How can a small helical protein cover a surface that mixes oily side chains with charges of both signs? Burying nonpolar groups is generally favorable, but taking a charge out of water is costly unless it finds a partner. That is the problem posed by this site on a polymerase beta nucleotidyltransferase domain-containing protein from Comamonadaceae.

The target sequence is: MSEHAPPSPQQASQAIRQCLPQARAAWLFGSAAHGGARFGPGSDIDIAVRLPQPLGGPALLHAAEQLAQRLGHEVDLLDFDRLPTVMQVQVMHTGELLFNDSGAEHLDHCSRILTEYQHIQRWRQPMVQQLLAQLQQAQP

The starting minibinder, 92 residues long, is: MKLEEKFEKILDNESEKFKKKGLEEKFEIVKNYLRETYKEHKDDADIIILAPLANLAAAADGKDEDFYDLNFKLFIKFARAYSEEKAEKEKQ

A model of the two together, with the target as the first chain:
Amino acid sequence: MSEHAPPSPQQASQAIRQCLPQARAAWLFGSAAHGGARFGPGSDIDIAVRLPQPLGGPALLHAAEQLAQRLGHEVDLLDFDRLPTVMQVQVMHTGELLFNDSGAEHLDHCSRILTEYQHIQRWRQPMVQQLLAQLQQAQP
Amino acid sequence: MKLEEKFEKILDNESEKFKKKGLEEKFEIVKNYLRETYKEHKDDADIIILAPLANLAAAADGKDEDFYDLNFKLFIKFARAYSEEKAEKEKQ
Repeated sequence: MSEHAPPSPQQASQAIRQCLPQARAAWLFGSAAHGGARFGPGSDIDIAVRLPQPLGGPALLHAAEQLAQRLGHEVDLLDFDRLPTVMQVQVMHTGELLFNDSGAEHLDHCSRILTEYQHIQRWRQPMVQQLLAQLQQAQP
Repeated sequence: MKLEEKFEKILDNESEKFKKKGLEEKFEIVKNYLRETYKEHKDDADIIILAPLANLAAAADGKDEDFYDLNFKLFIKFARAYSEEKAEKEKQ
């Protein structure tokens, strides 16, 4: 494998299936997703998984280390159901779903997350616009 | 350690990365926004994460790829700290 290319969806899926056979769904997100236009030698691979039961921190770290060995890059492994709603939406919106073993339950779960996010965003839109204006004025 | 203290520690630890890219002024704006958001909404952890997401949305305009990348990794660190705190409270 090229050390500068992100893993293919198939390579990532296979590694996750080997290291975390209990995972019911997985996403590749961040710089490695969607062909990885900005992915490079120092890039981390960002993975989120749905688990039937939460893993303790040591077990999740061990799985991340095993994934890193198979994929050739450092891996940030996240428990999707433990993420804040905003991060769950970021994973779903910008990430690449690798597999889903839960059928319609998965889609219903994701739909509820998006509904909650939209309620939050309607309420917060003016603050976000103020922040964007301030950042634009700051100039690099 | 309290979640607010974990977030402040993350912000301090990441400051040099923004400085090396010449993004100090933008990062000060981000830090102030996060601090104000946390003060106003600390009982709603999903809302205190909104500021990094808003920053990612602004950076995704494609005008500042370094700012986007640094903020994306900052957001992951906040999400991990939040997830760990939530797991600790469920064990108590």

Every structure here is computed, and each gain or loss reflects a model's judgment of the interface rather than a measurement. Each round makes substitutions in the reference, the best binder design so far.

## Round 1: I47→V and Y68→F

The binder's I47, on helix 3, grazes target R124, while Y68, on helix 4, brushes target R38 and Q90. Can they be trimmed to valine and phenylalanine?

The pair is disfavored by the calculation, and the reference stays. No reliable binding arrangement emerges, which such faint contacts do not explain.

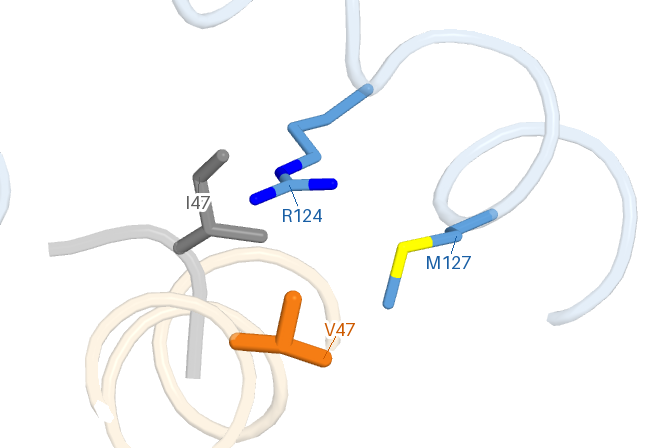
I47→V is shown near target R124 and M127, with the old side chain gray, the new one orange and target residues blue. Throughout, dashed lines are the polar contacts of just the one model drawn; the text goes by what most predictions agree on, which may be fewer bonds.

## Round 2: E25→Q and Y33→W

On binder helix 2, E25 rests against target A138, and Y33 against target M127 and L131. What follows from removing the charge and enlarging the ring?

The result is a predicted loss, with no dependable placement on the target. Tryptophan may be too bulky here, but either substitution could be responsible.

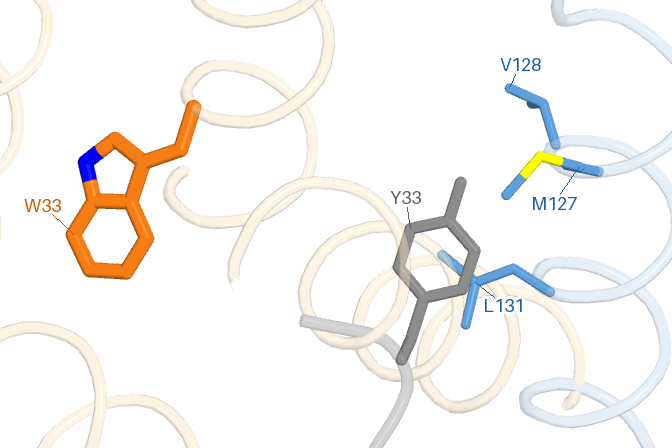
Y33→W is overlaid on the earlier pose, beside target M127, V128 and L131.

## Round 3: A79→S

A79, on binder helix 4, lightly contacts target L83, P84 and M87. Does a hydroxyl belong among these nonpolar neighbors?

The variant is expected to be a stronger binder and becomes the reference. S79 settles against P84 and M87, and binder R80 reaches target L78. The likely benefit is a snugger fit from a slightly larger side chain.

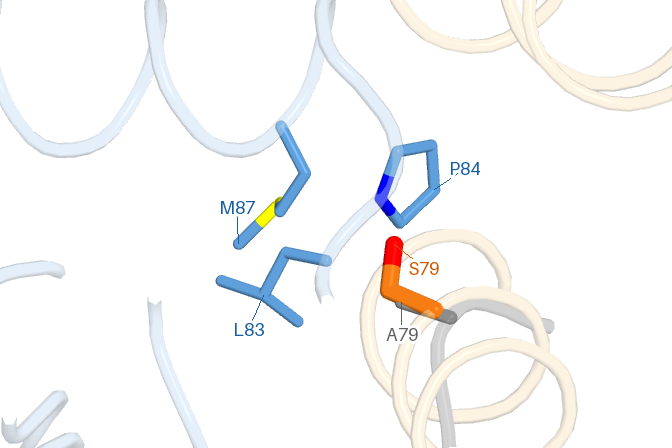
A79→S is shown with target L83, P84 and M87.

## Round 4: F67→L and F75→L

On binder helix 4, F67 meets target L135, and F75 lies against target V86, M87 and Q90. Can leucines stand in for both rings?

The predicted loss is large, and the binder's position becomes uncertain. Leucine may fill the space less well, though this pair cannot tell us at which site.

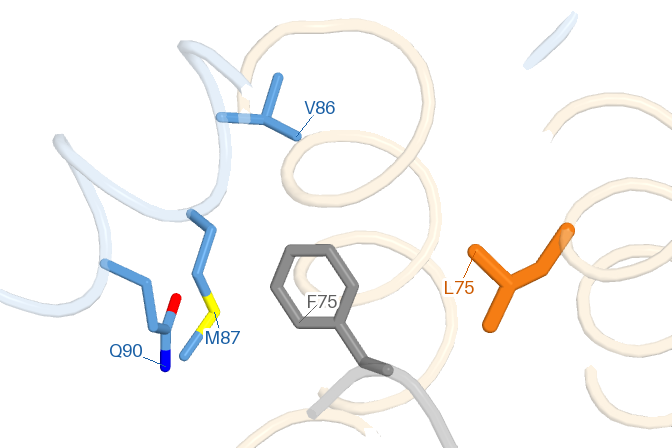
F75→L is overlaid on the earlier pose, near target V86, M87 and Q90.

## Round 5: N55→D

N55, on binder helix 3, has no consistent partner on the target. What happens when it acquires a negative charge?

There is a predicted gain, and D55 is kept. It forms a salt bridge with target R124 and touches V128. Binder A51 adds packing and a backbone hydrogen bond with R124, while binder I48 meets target M127. Pairing the arginine plausibly seats this stretch of helix.

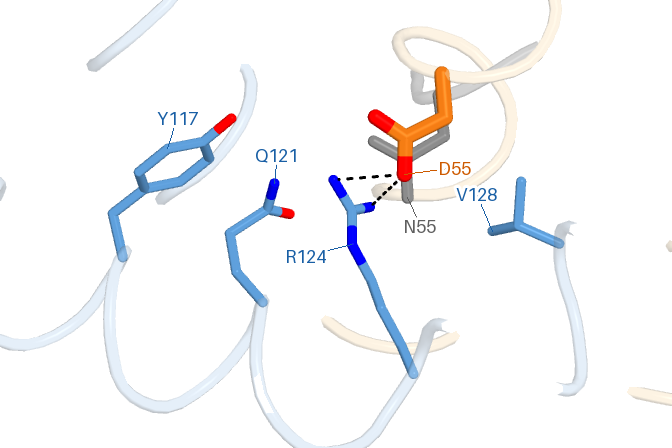
N55→D appears with target Y117, Q121, R124 and V128.

## Round 6: S83→A

Binder S83, on helix 4, sits against target R82 and L83. Does its hydroxyl matter?

In this setting alanine is strongly disfavored by the calculation, so serine stays. No convincing complex forms, and the old contacts, which include no hydrogen bond, offer no clear reason.

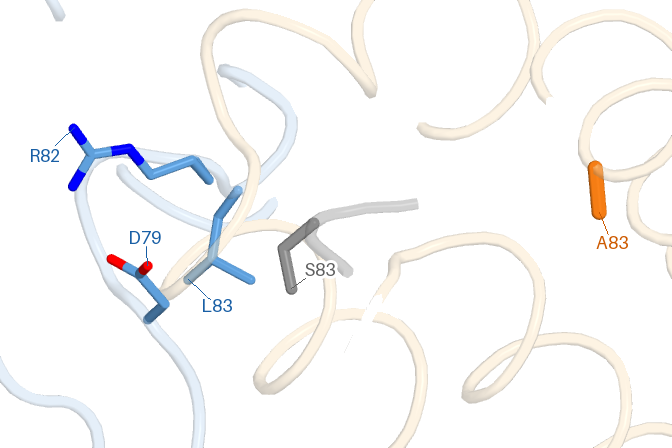
S83→A is overlaid on the earlier pose, with target D79, R82 and L83.

## Round 7: D55→W and Y82→I

Binder D55 pairs with target R124 and touches V128, while Y82, on helix 4, covers target L83 and P84. How do two hydrophobic replacements fare?

This is expected to be a much weaker binder. W55 still touches V128, but the salt bridge disappears, as does A51's hydrogen bond. I82 keeps only P84. Binder R80 gains a hydrogen bond to the backbone of target L77, apparently too little to offset the combined losses.

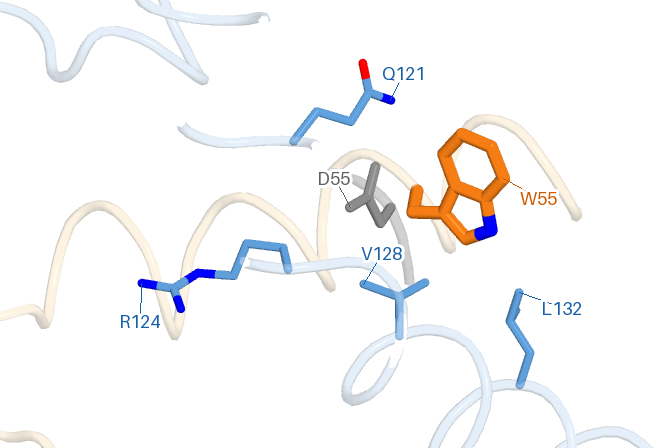
D55→W is shown among target Q121, R124, V128 and L132.

## Round 8: E65→K and S83→A

E65, on binder helix 4, forms a salt bridge with target R38, and S83 still touches target R82 and L83. What if a charge reversal accompanies the alanine?

The combination is favored by the calculation, and both substitutions carry forward. A83 retains serine's neighbors, K65 lies near the like-charged R38, and binder Y68 now leans on that arginine. Only K65 distinguishes this design from round 6. Perhaps the tyrosine's packing outweighs the repulsion, since charge alone would suggest the opposite outcome.

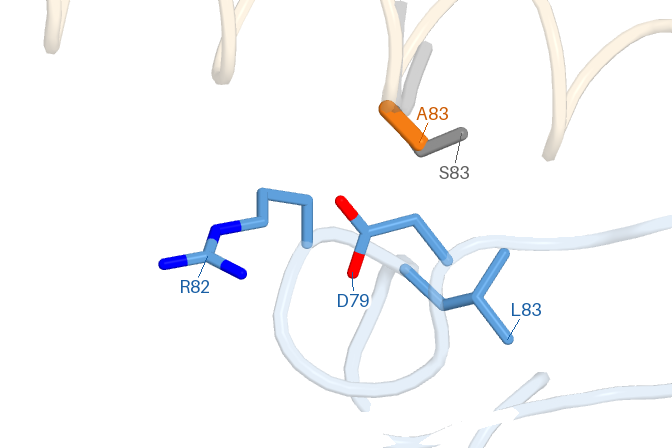
S83→A appears beside target D79, R82 and L83.

## Round 9: A59→F

A59, on binder helix 3, just reaches target L132. What would a phenyl ring do there?

It brings a large predicted loss and leaves no well-defined complex. Although the chemistry suits a leucine neighbor, there is probably too little room.

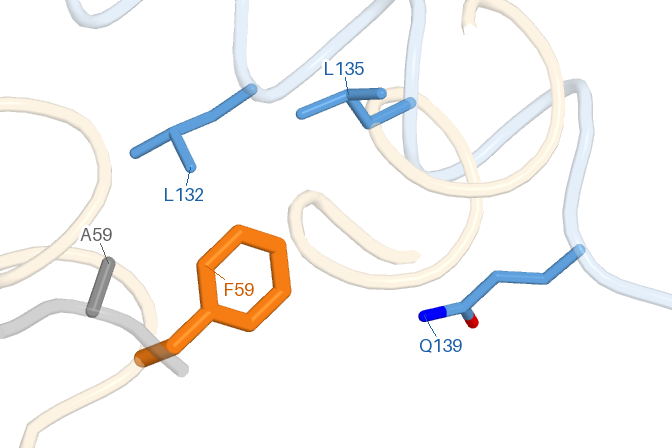
A59→F is overlaid on the earlier pose, near target L132, L135 and Q139.

## Round 10: L50→Y and D69→Q

Binder L50, on helix 3, contacts target P84, and D69, on helix 4, makes a salt bridge with target R38. What comes of adding a ring and neutralizing the acid?

Predicted binding is essentially unchanged, and the reference stands. Y50 keeps the proline contact, whereas Q69 has no stable partner. The bridge may be dispensable, unless the two effects cancel.

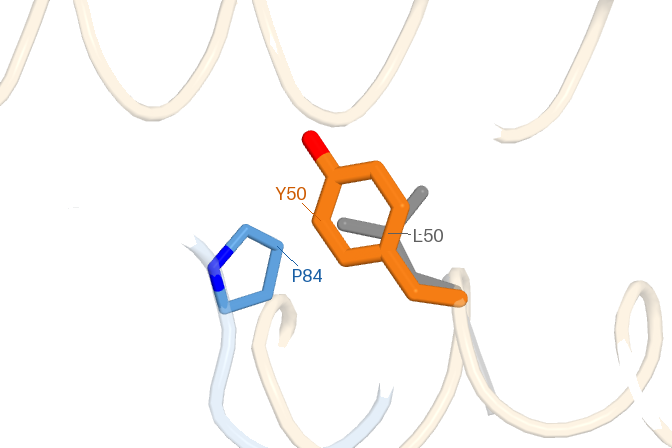
L50→Y is shown with target P84.

## Round 11: F75→Y and A87→E

Along binder helix 4, F75 meets target V86, M87 and Q90, and A87 meets target P54. How do these positions take to greater polarity?

The calculation heavily disfavors the pair and cannot place the binder reliably. Burying either a hydroxyl or a carboxylate without a partner could account for it.

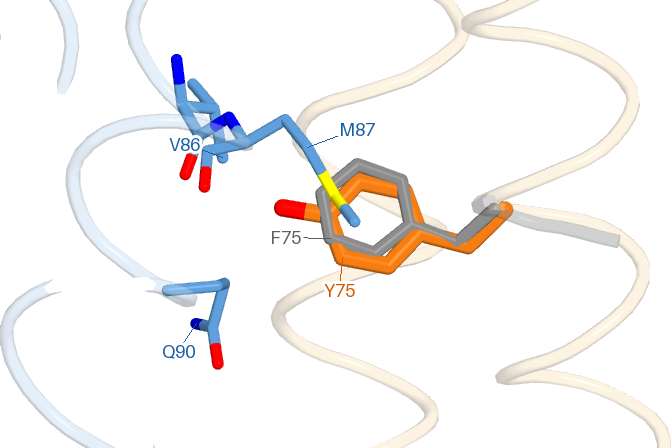
F75→Y appears with target V86, M87 and Q90.

## Round 12: I76→V and K91→L

Also on binder helix 4, I76 touches target F29, D76 and L78, while K91 skims target L55 and G56. What if the first shrinks and the second turns nonpolar?

A predicted gain makes this the new reference. V76 keeps D76 and L78 but gives up F29, L91 finds target P54, and binder E84 leaves target G57. Leucine against proline is a plausible hydrophobic benefit, though neither substitution is tested alone.

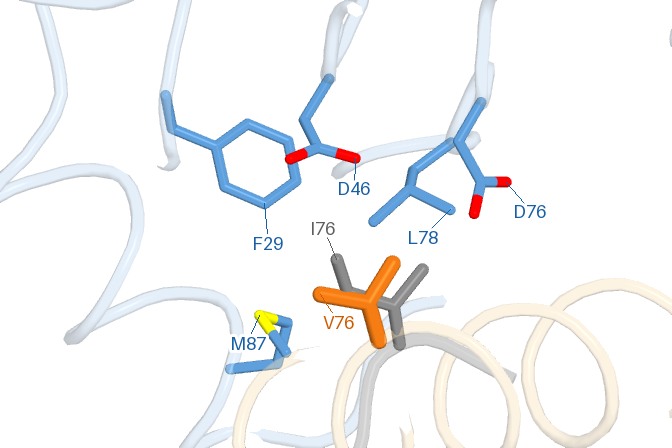
I76→V is shown with target F29, D46, D76, L78 and M87.

## Round 13: F67→P

Binder F67 lies against target L135. Can proline serve at this point in helix 4?

The variant is expected to bind far more weakly. P67 makes no lasting contact and the binder shifts. Its Y33, I47 and L50 lose target M127, W123 and P84 respectively, although A51 gains V86. Losing the ring probably matters, as it may in round 4, and proline could also distort the helix.

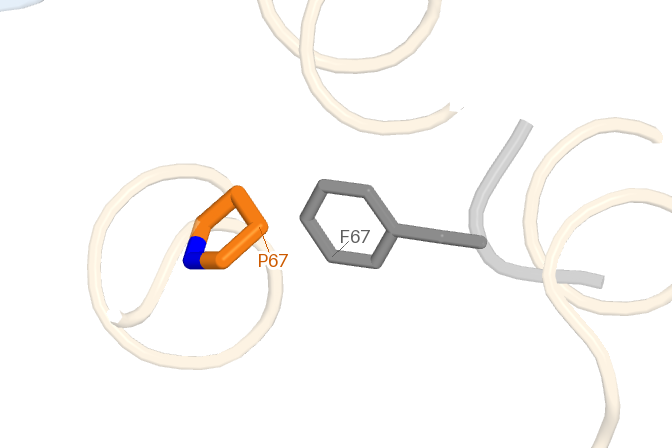
F67→P is shown with the old binder laid onto the new pose.

## Round 14: F75→L

Binder F75 still contacts target V86, M87 and Q90. What does leucine do here when F67 is left intact?

The calculation finds little difference, and F75 is retained. L75 touches only M87, and binder A51 loses its hydrogen bond to target R124. New contacts from A51 to target V86 and from binder E90 to target P54 may compensate. This points toward F67→L as the trouble in round 4, although the reference has since changed.

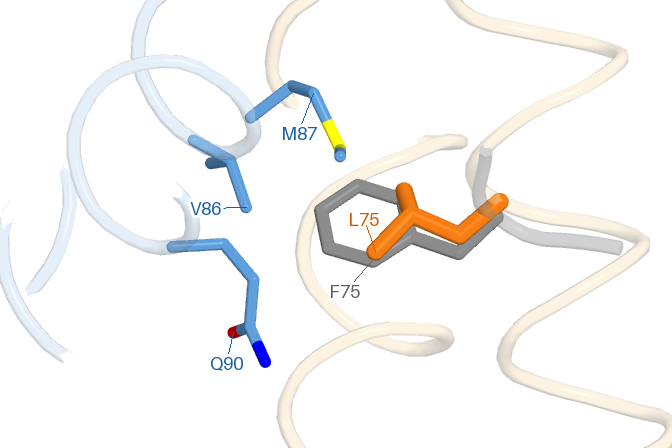
F75→L appears beside target V86, M87 and Q90.

## Round 15: A59→V and R80→K

Binder A59 now rests on target L132, while R80, on helix 4, pairs with target D76 and touches L78. Do these modest exchanges register?

Neither a gain nor a loss is predicted, so the reference remains. K80 preserves both the salt bridge and the packing, suggesting that either positive side chain can serve. V59 has no steady hold on the target.

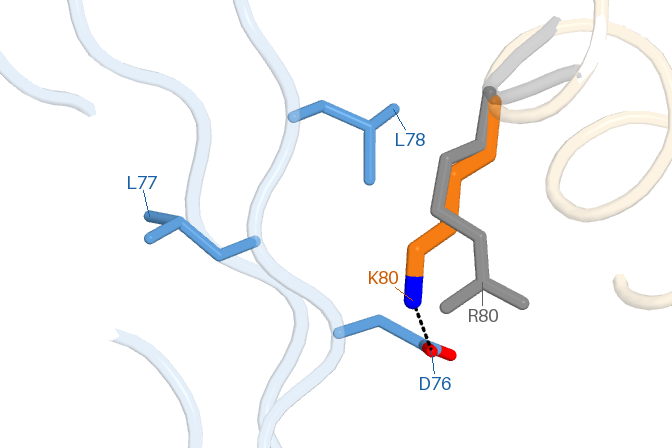
R80→K is shown with target D76, L77 and L78.

## Round 16: A51→L

A51, on binder helix 3, lies against target R124 and shares a backbone hydrogen bond with it. What does a longer side chain offer?

It gives a large predicted loss, with no trustworthy pose, and alanine stays. Leucine probably prevents the close approach that the hydrogen bond requires.

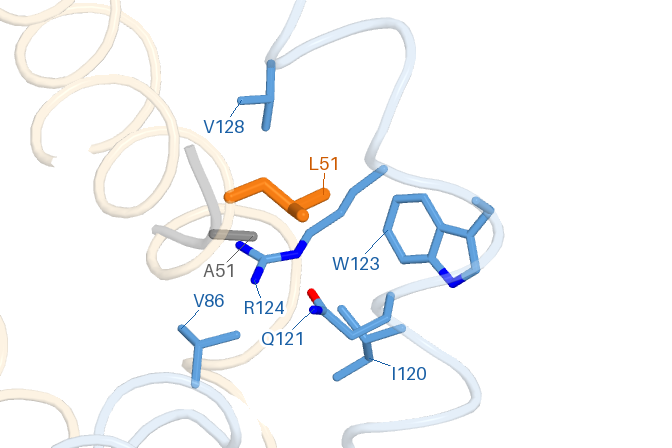
A51→L is overlaid on the earlier pose, among target V86, I120, Q121, W123, R124 and V128.

## What the predictions favor

The best design comes from round 12 and carries N55→D, E65→K, I76→V, A79→S, S83→A and K91→L. It has a confidently modelled interface and is expected to be a far stronger binder than the start.

Its sequence is: MKLEEKFEKILDNESEKFKKKGLEEKFEIVKNYLRETYKEHKDDADIIILAPLADLAAAADGKDKDFYDLNFKLFVKFSRAYAEEKAEKELQ

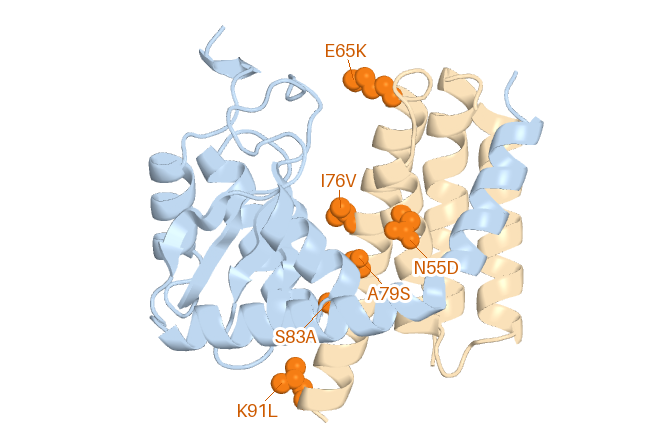
The final complex shows the target in pale blue and the binder in pale orange, with substituted side chains as orange spheres.

So what does this target want? The modelled interface rests mainly on binder helices 3 and 4, with I29 and Y33 of helix 2 adding cover along the target's M127 to L135 stretch. The predictions favor an acid at binder position 55 and a small residue at 51, both engaging target R124. They also favor phenylalanine at 67 against target L135, and serine at 79 against target P84 and M87.

Elsewhere the calculation allows phenylalanine or leucine at binder position 75 and, apparently, either arginine or lysine at 80, opposite target D76. V76 with L91, and K65 with A83, are supported only as pairs. The predictions argue against bulky residues at 51 or 59, proline at 67 and A83 without K65. More tentatively, they discourage replacing D55 with a hydrophobic residue or adding polarity at 75 and 87.